# Designing a nanobody against a T9SS type A sorting domain-containing protein

A phenylalanine on a surface loop is the landmark of this binding site, which also extends across neighbouring strands. It belongs to the target, a T9SS type A sorting domain-containing protein from a Saprospiraceae bacterium. Binding has not been measured, and every structure and outcome here is a computational prediction.

Target sequence: MRIKFVFLFLISCSFGVLKSQTILNYFNAQVLNGQVILNWEIQTGNTCDGIEIQHSTDSISYYKIGEIKGVCGSKTENISYEFKHLFPQKNRKNYYRLQLGGFAFSELETVEVLDFKNGYLLRPNPAQDKLQLKFDRDLGSFQIRIIDLQGHAVVNTQGMGSGIYLDASDWSPGVYVFMIQTEDILPIKGRLIKL

Starting nanobody: QVQLVESGGGSVQAGGSLRLSCAASGYTSSIYNMAWFRQAPGKGDERVAVIYTSSGYTNYADSVKGRFTISQDNAKNTVYLQMNSLKPEDTALYYCASFNYGPGGKPEFNWGQGTQVTVSS

Numbering runs sequentially along each chain and follows no antibody scheme. In the starting model, the target's Phe87 is surrounded by the binder's Phe37, Arg47, Val50, Phe99 and Phe109. The binder's CDR2 loop lies against the target's Ile65 and its neighbours, while CDR3 runs beside the target's Phe83 to Phe87. Each variant is made from, and compared with, the current lead, initially this starting design.

## 1. Position 52

What happens with isoleucine in place of Tyr52 in CDR2? The substitution is predicted to impair binding severely. Tyrosine rests against the target's Ile65 and hydrogen bonds to its His85, whereas the variant has no reliable bound arrangement. Isoleucine lacks both ring and hydroxyl, which suggests that hydrophobicity alone is insufficient here.

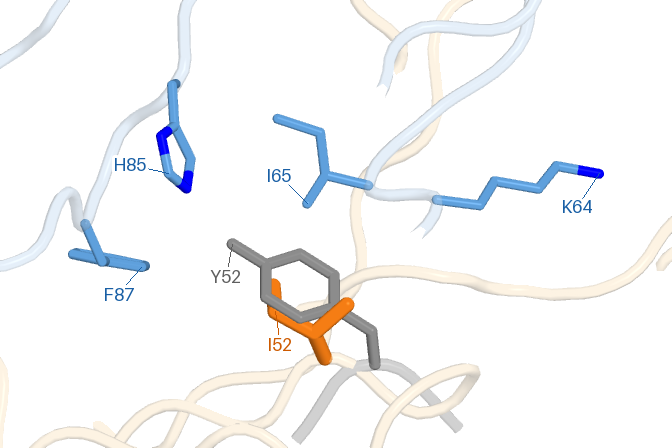
Isoleucine (orange) in place of Tyr52 (gray), with the target's Lys64, Ile65, His85 and Phe87 in blue. The close-ups each come from a single predicted structure, whose polar contacts are dashed; the text counts only contacts that most of the models share.

## 2. Position 57

How does histidine in place of Tyr57, also in CDR2, fare? It is predicted to weaken binding greatly. Tyrosine hydrogen bonds to the target's His55 and lies against its His55, Tyr63 and Ile65. With histidine the complex becomes uncertain, perhaps because the smaller, more polar ring cannot span that patch.

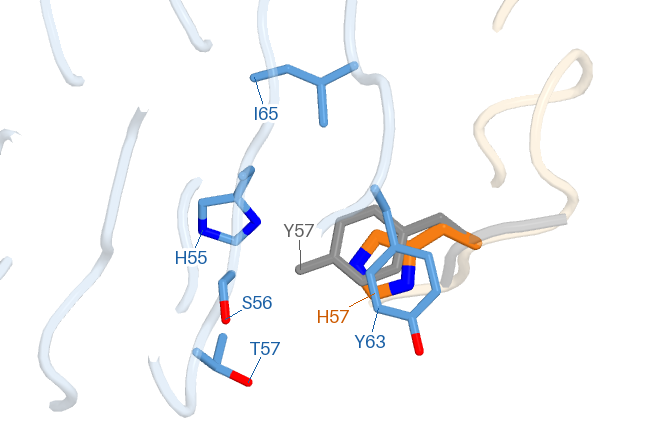
Histidine in place of Tyr57, near the target's His55, Tyr63 and Ile65.

## 3. Position 55

What does isoleucine in place of Ser55 do in the same loop? This change is predicted to be strongly deleterious. Serine hydrogen bonds to the backbone of the target's Lys64, and the variant cannot be placed dependably. A branched, nonpolar side chain probably suits this polar contact poorly.

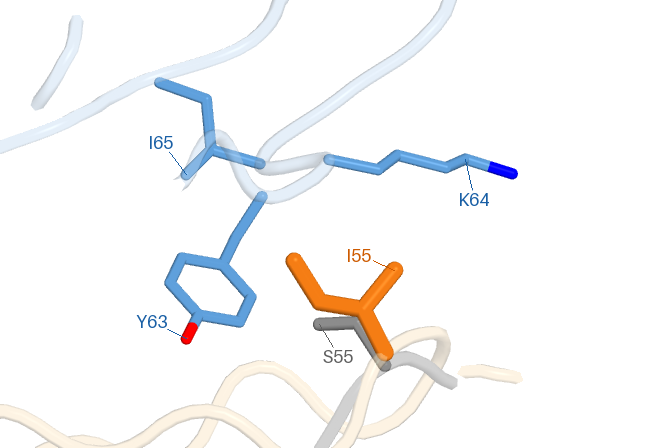
Isoleucine in place of Ser55, overlaid on the earlier pose beside the target's Tyr63, Lys64 and Ile65.

## 4. Position 105

What follows from leucine in place of Gly105 in CDR3? Leucine is predicted to improve binding, and this variant becomes the current lead. Glycine only grazes the target's Glu82, Phe83 and Lys84, while leucine reaches its Ile68, plausibly burying more hydrophobic surface. Elsewhere, the binder's Asp62 gains a salt bridge to the target's Arg92.

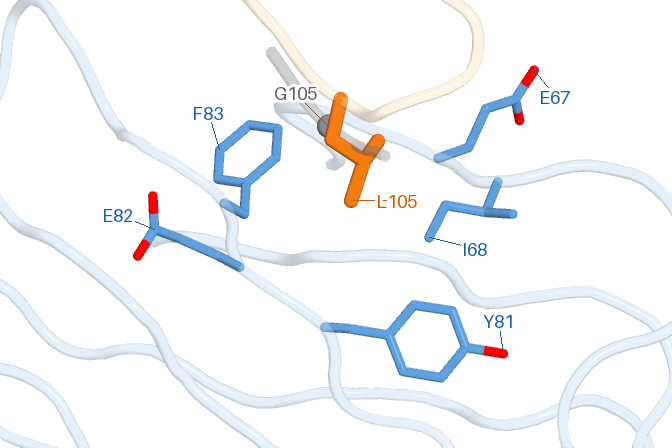
Leucine in place of Gly105, with the target's Ile68, Glu82 and Phe83.

## 5. Position 109

How does CDR3 respond to isoleucine in place of Phe109? The substitution is predicted to boost binding substantially and is carried forward. Phenylalanine contacts the target's Leu86 and Phe87, but isoleucine keeps only Leu86. Meanwhile, the binder's Arg47 gains hydrogen bonds to the target's Gln89 and Phe87 backbone, and the binder's Leu105 meets the target's Phe83. The smaller side chain may let the surrounding interface settle closer.

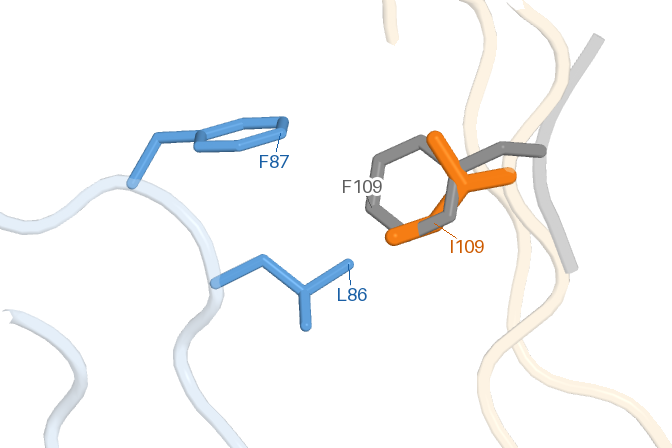
Isoleucine in place of Phe109, beside the target's Leu86 and Phe87.

## 6. Position 107

What about arginine in place of Pro107 in CDR3? It is predicted to diminish binding sharply. Proline sits against the target's Leu86, and no convincing complex emerges with arginine. A long, charged side chain is probably a poor replacement for a compact ring that also restrains the loop.

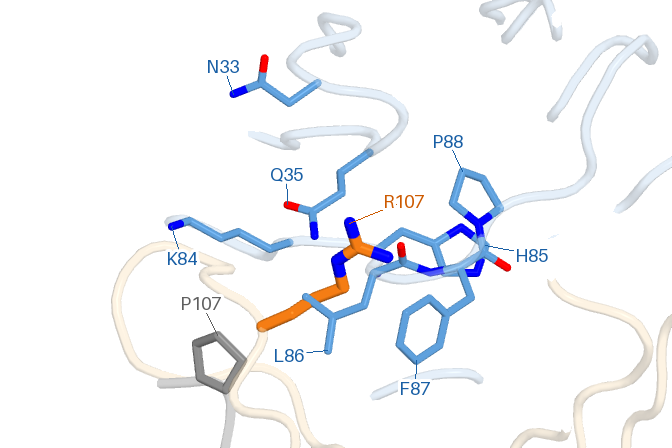
Arginine in place of Pro107, overlaid on the earlier pose near the target's Lys84, His85, Leu86 and Phe87.

## 7. Positions 57 and 101

What if the binder has leucine in place of Tyr57 and phenylalanine in place of Tyr101? Together they are predicted to impair binding greatly, leaving its orientation unresolved. In the current lead, Tyr57 covers the target's His55 patch, while Tyr101 contacts the target's Phe83 and Lys84 and hydrogen bonds to the latter's backbone. Both substitutions remove a hydroxyl, but their effects cannot be separated.

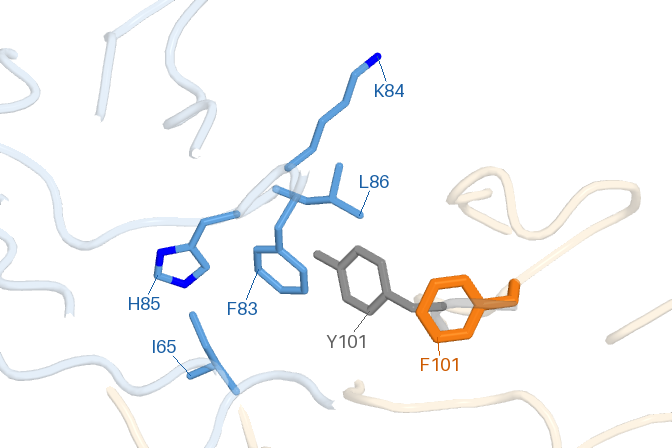
Phenylalanine in place of Tyr101, overlaid on the earlier pose with the target's Phe83, Lys84 and Leu86.

## 8. Positions 54 and 57

How do glutamine in place of Ser54 and arginine in place of Tyr57 affect the binder? The pair is predicted to be highly deleterious. Ser54 only brushes the target's Lys64, whereas Tyr57 engages the target's His55, Tyr63 and Ile65. The variant has no trustworthy placement, and losing the ring is the likelier cause, though it is not isolated.

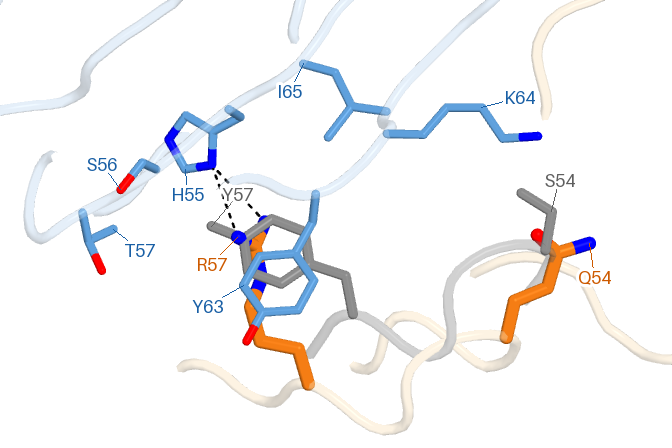
Arginine in place of Tyr57 and glutamine in place of Ser54, near the target's His55, Tyr63, Lys64 and Ile65.

## 9. Positions 53 and 55

What comes of serine in place of Thr53 with asparagine in place of Ser55? These CDR2 substitutions are predicted to strengthen binding, and both join the current lead. Position 53 has no lasting target contact before or after, and asparagine preserves the hydrogen bond to the target's Lys64 backbone. The contacts do not explain the gain, and neither substitution can claim it alone.

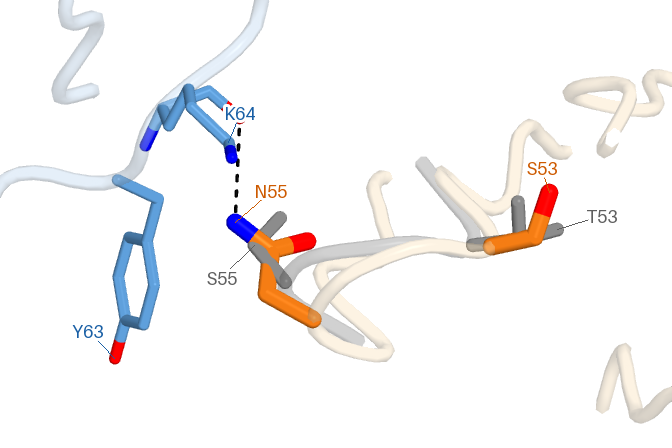
Asparagine in place of Ser55 and serine in place of Thr53, with the target's Tyr63 and Lys64.

## 10. Positions 101 and 104

Where do isoleucine in place of Tyr101 and serine in place of Gly104 leave the binder? They are predicted to weaken binding drastically. Tyr101 now lies against the target's Phe83, Lys84 and Leu86 and keeps its backbone hydrogen bond, while Gly104 has no consistent partner. The variant finds no dependable fit, more plausibly through losing tyrosine, although serine could contribute.

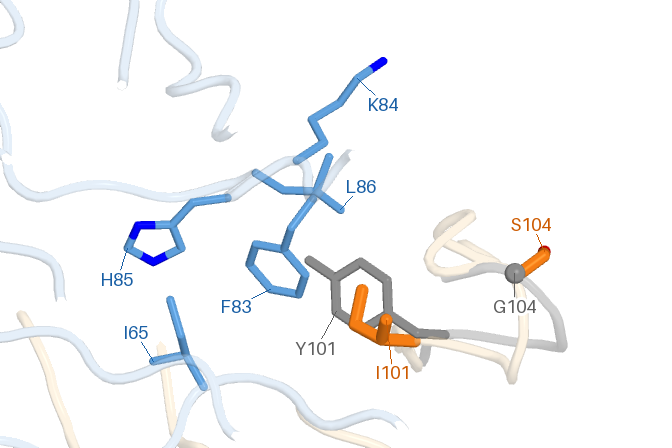
Isoleucine in place of Tyr101 and serine in place of Gly104, with the target's Phe83, Lys84 and Leu86.

## 11. Positions 54 and 104

What is the effect on the binder of tyrosine in place of Ser54 plus isoleucine in place of Gly104? The combination is predicted to be about neutral, so the current lead stays. Where serine skims the target's Lys64, tyrosine lies along Lys64, Ile65, Gly66 and Glu67. Position 104 still makes no stable contact, and the binder's Leu105 gains the target's Trp40. Extra contact evidently need not improve a prediction.

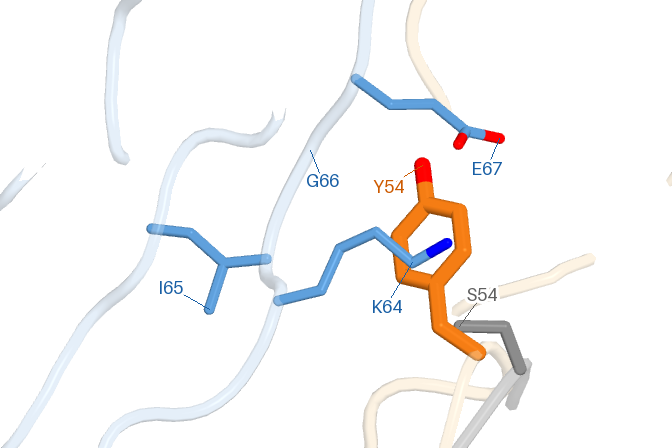
Tyrosine in place of Ser54, beside the target's Lys64, Ile65, Gly66 and Glu67.

## 12. Position 107

How does tryptophan in place of Pro107 behave in CDR3? It is predicted to diminish binding greatly. Tryptophan retains proline's contact with the target's Leu86, adds Phe83 and hydrogen bonds to the Lys84 backbone. However, the binder's Tyr101 loses its packing and hydrogen bond with that lysine, and the binder's Arg47 loses its bond to the target's Phe87 backbone. The bulky ring appears to displace more valuable interactions.

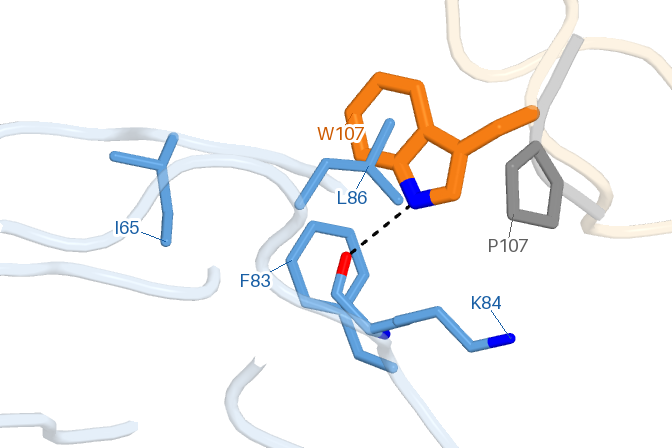
Tryptophan in place of Pro107, with the target's Phe83, Lys84 and Leu86.

## 13. Position 52

What does glutamine in place of Tyr52 bring to CDR2? The change is predicted to be severely deleterious. Tyrosine's contacts with the target's Ile65 and His85 give way to an uncertain complex. Since polar glutamine and nonpolar isoleucine both fare badly, this position seems to need tyrosine's combination of ring, reach and hydroxyl.

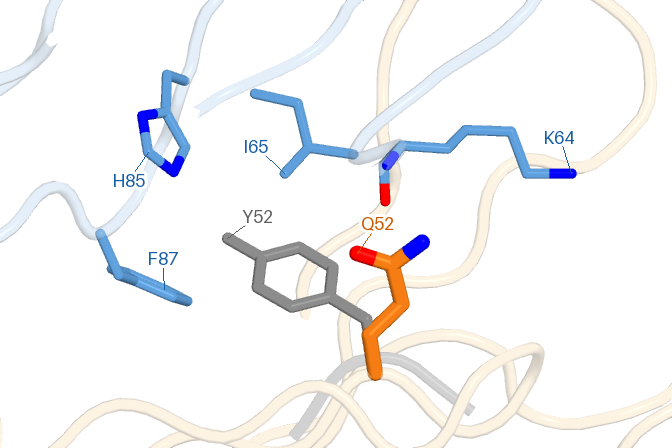
Glutamine in place of Tyr52, overlaid on the earlier pose near the target's Ile65 and His85.

## 14. Positions 100 and 105

What happens in CDR3 with serine in place of Asn100 and glycine in place of Leu105? This variant is predicted to weaken binding. Neither residue at position 100 holds a target contact. Leucine nestles against the target's Ile68 and Phe83, which glycine scarcely reaches, and the binder's Tyr101 also loses its packing against the target's Lys84. Leucine's earlier benefit makes its removal the probable cause.

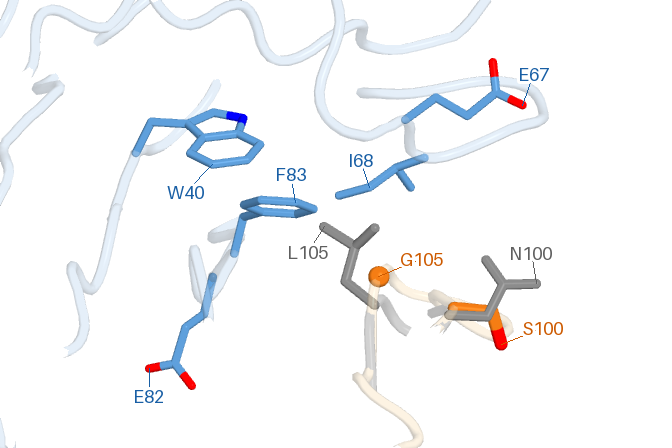
Glycine in place of Leu105 and serine in place of Asn100, with the target's Ile68, Glu82 and Phe83.

## 15. Positions 35 and 101

How does the binder take leucine in place of both Ala35 and Tyr101? The pair is predicted to impair binding profoundly, and no reliable complex is modelled. Ala35, in CDR1, touches the target's Phe87, so leucine there might crowd the ring. At position 101, leucine cannot supply a side-chain hydrogen bond to the target's Lys84 backbone. Either could be responsible.

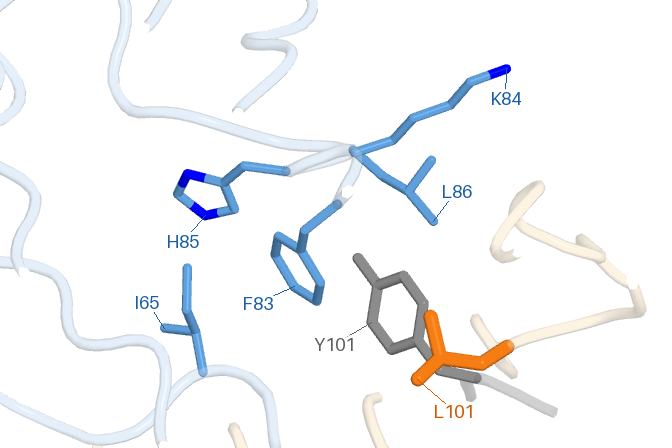
Leucine in place of Tyr101, overlaid on the earlier pose beside the target's Phe83, Lys84 and Leu86.

## 16. Positions 99 and 104

What results from proline in place of Phe99 and alanine in place of Gly104? These CDR3 substitutions are predicted to be strongly deleterious. Phe99 presses against the target's Leu86 and Phe87, Gly104 has no regular contact, and the variant's placement is unclear. Because position 104 accepts isoleucine in another variant, suspicion falls on proline, which removes an aromatic ring and may distort the backbone.

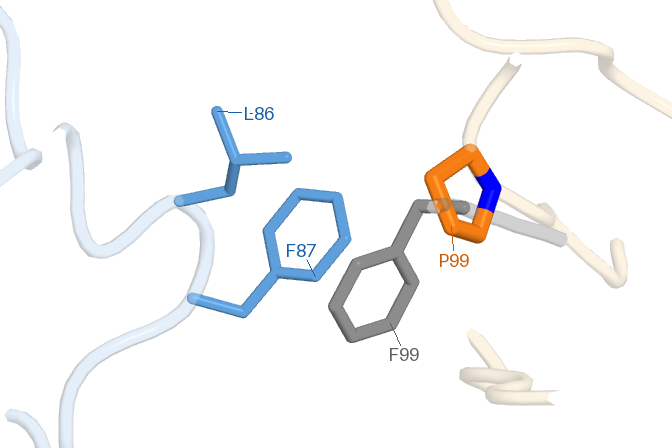
Proline in place of Phe99, overlaid on the earlier pose with the target's Leu86 and Phe87.

## 17. Position 101

What does leucine in place of Tyr101 do by itself? It is predicted to diminish binding steeply. The binder's tyrosine contacts the target's Phe83, Lys84 and Leu86 and bonds to the Lys84 backbone, while leucine yields no credible arrangement. This substitution thus suffices for a large predicted loss, probably by removing both aromatic packing and the hydrogen bond.

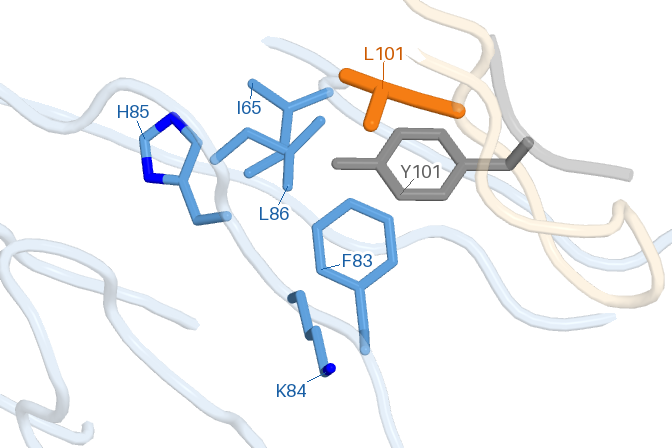
Leucine in place of Tyr101, overlaid on the earlier pose near the target's Ile65, Phe83, Lys84 and Leu86.

## What this target wants from a binder

The best design overall comes from variant 9, with serine in place of Thr53, asparagine in place of Ser55, leucine in place of Gly105 and isoleucine in place of Phe109. Together these are predicted to improve binding greatly over the start, and the interface is modelled with confidence.

Final nanobody: QVQLVESGGGSVQAGGSLRLSCAASGYTSSIYNMAWFRQAPGKGDERVAVIYSSNGYTNYADSVKGRFTISQDNAKNTVYLQMNSLKPEDTALYYCASFNYGPGLKPEINWGQGTQVTVSS

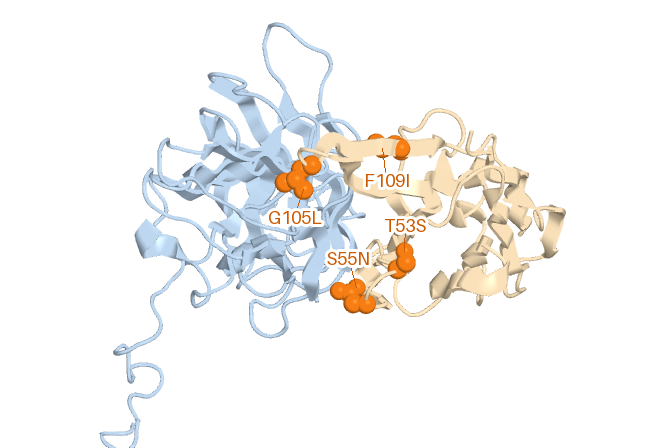
The whole final complex, with the target pale blue, the binder pale orange and side chains that differ from the start as orange spheres.

The predictions favor a largely hydrophobic cradle for the target's Phe87, formed by the binder's Ala35, Phe37, Arg47, Phe99 and Trp111. Beside it, the target's Leu86 is best served by compact proline at binder position 107 and by isoleucine rather than phenylalanine at 109. Polar framework contacts, whose individual value is untested, complete the model: the binder's Arg47 and Tyr60 hydrogen bond to the target's Gln89, and the binder's Glu46 and Asp62 pair with the target's Lys117 and Arg92, respectively.

Along the target's strands, the predictions favor tyrosines at binder positions 52, 57 and 101, each combining packing with a hydrogen bond. They also prefer a small hydrogen-bonding side chain at 55, and leucine at 105 to cover the target's Ile68 and Phe83.

They argue against replacing those tyrosines, putting isoleucine at 55, enlarging position 107 and, less certainly, putting proline at 99. Added bulk appears useful where it reaches uncovered hydrophobic surface and leaves the existing hydrogen bonds intact.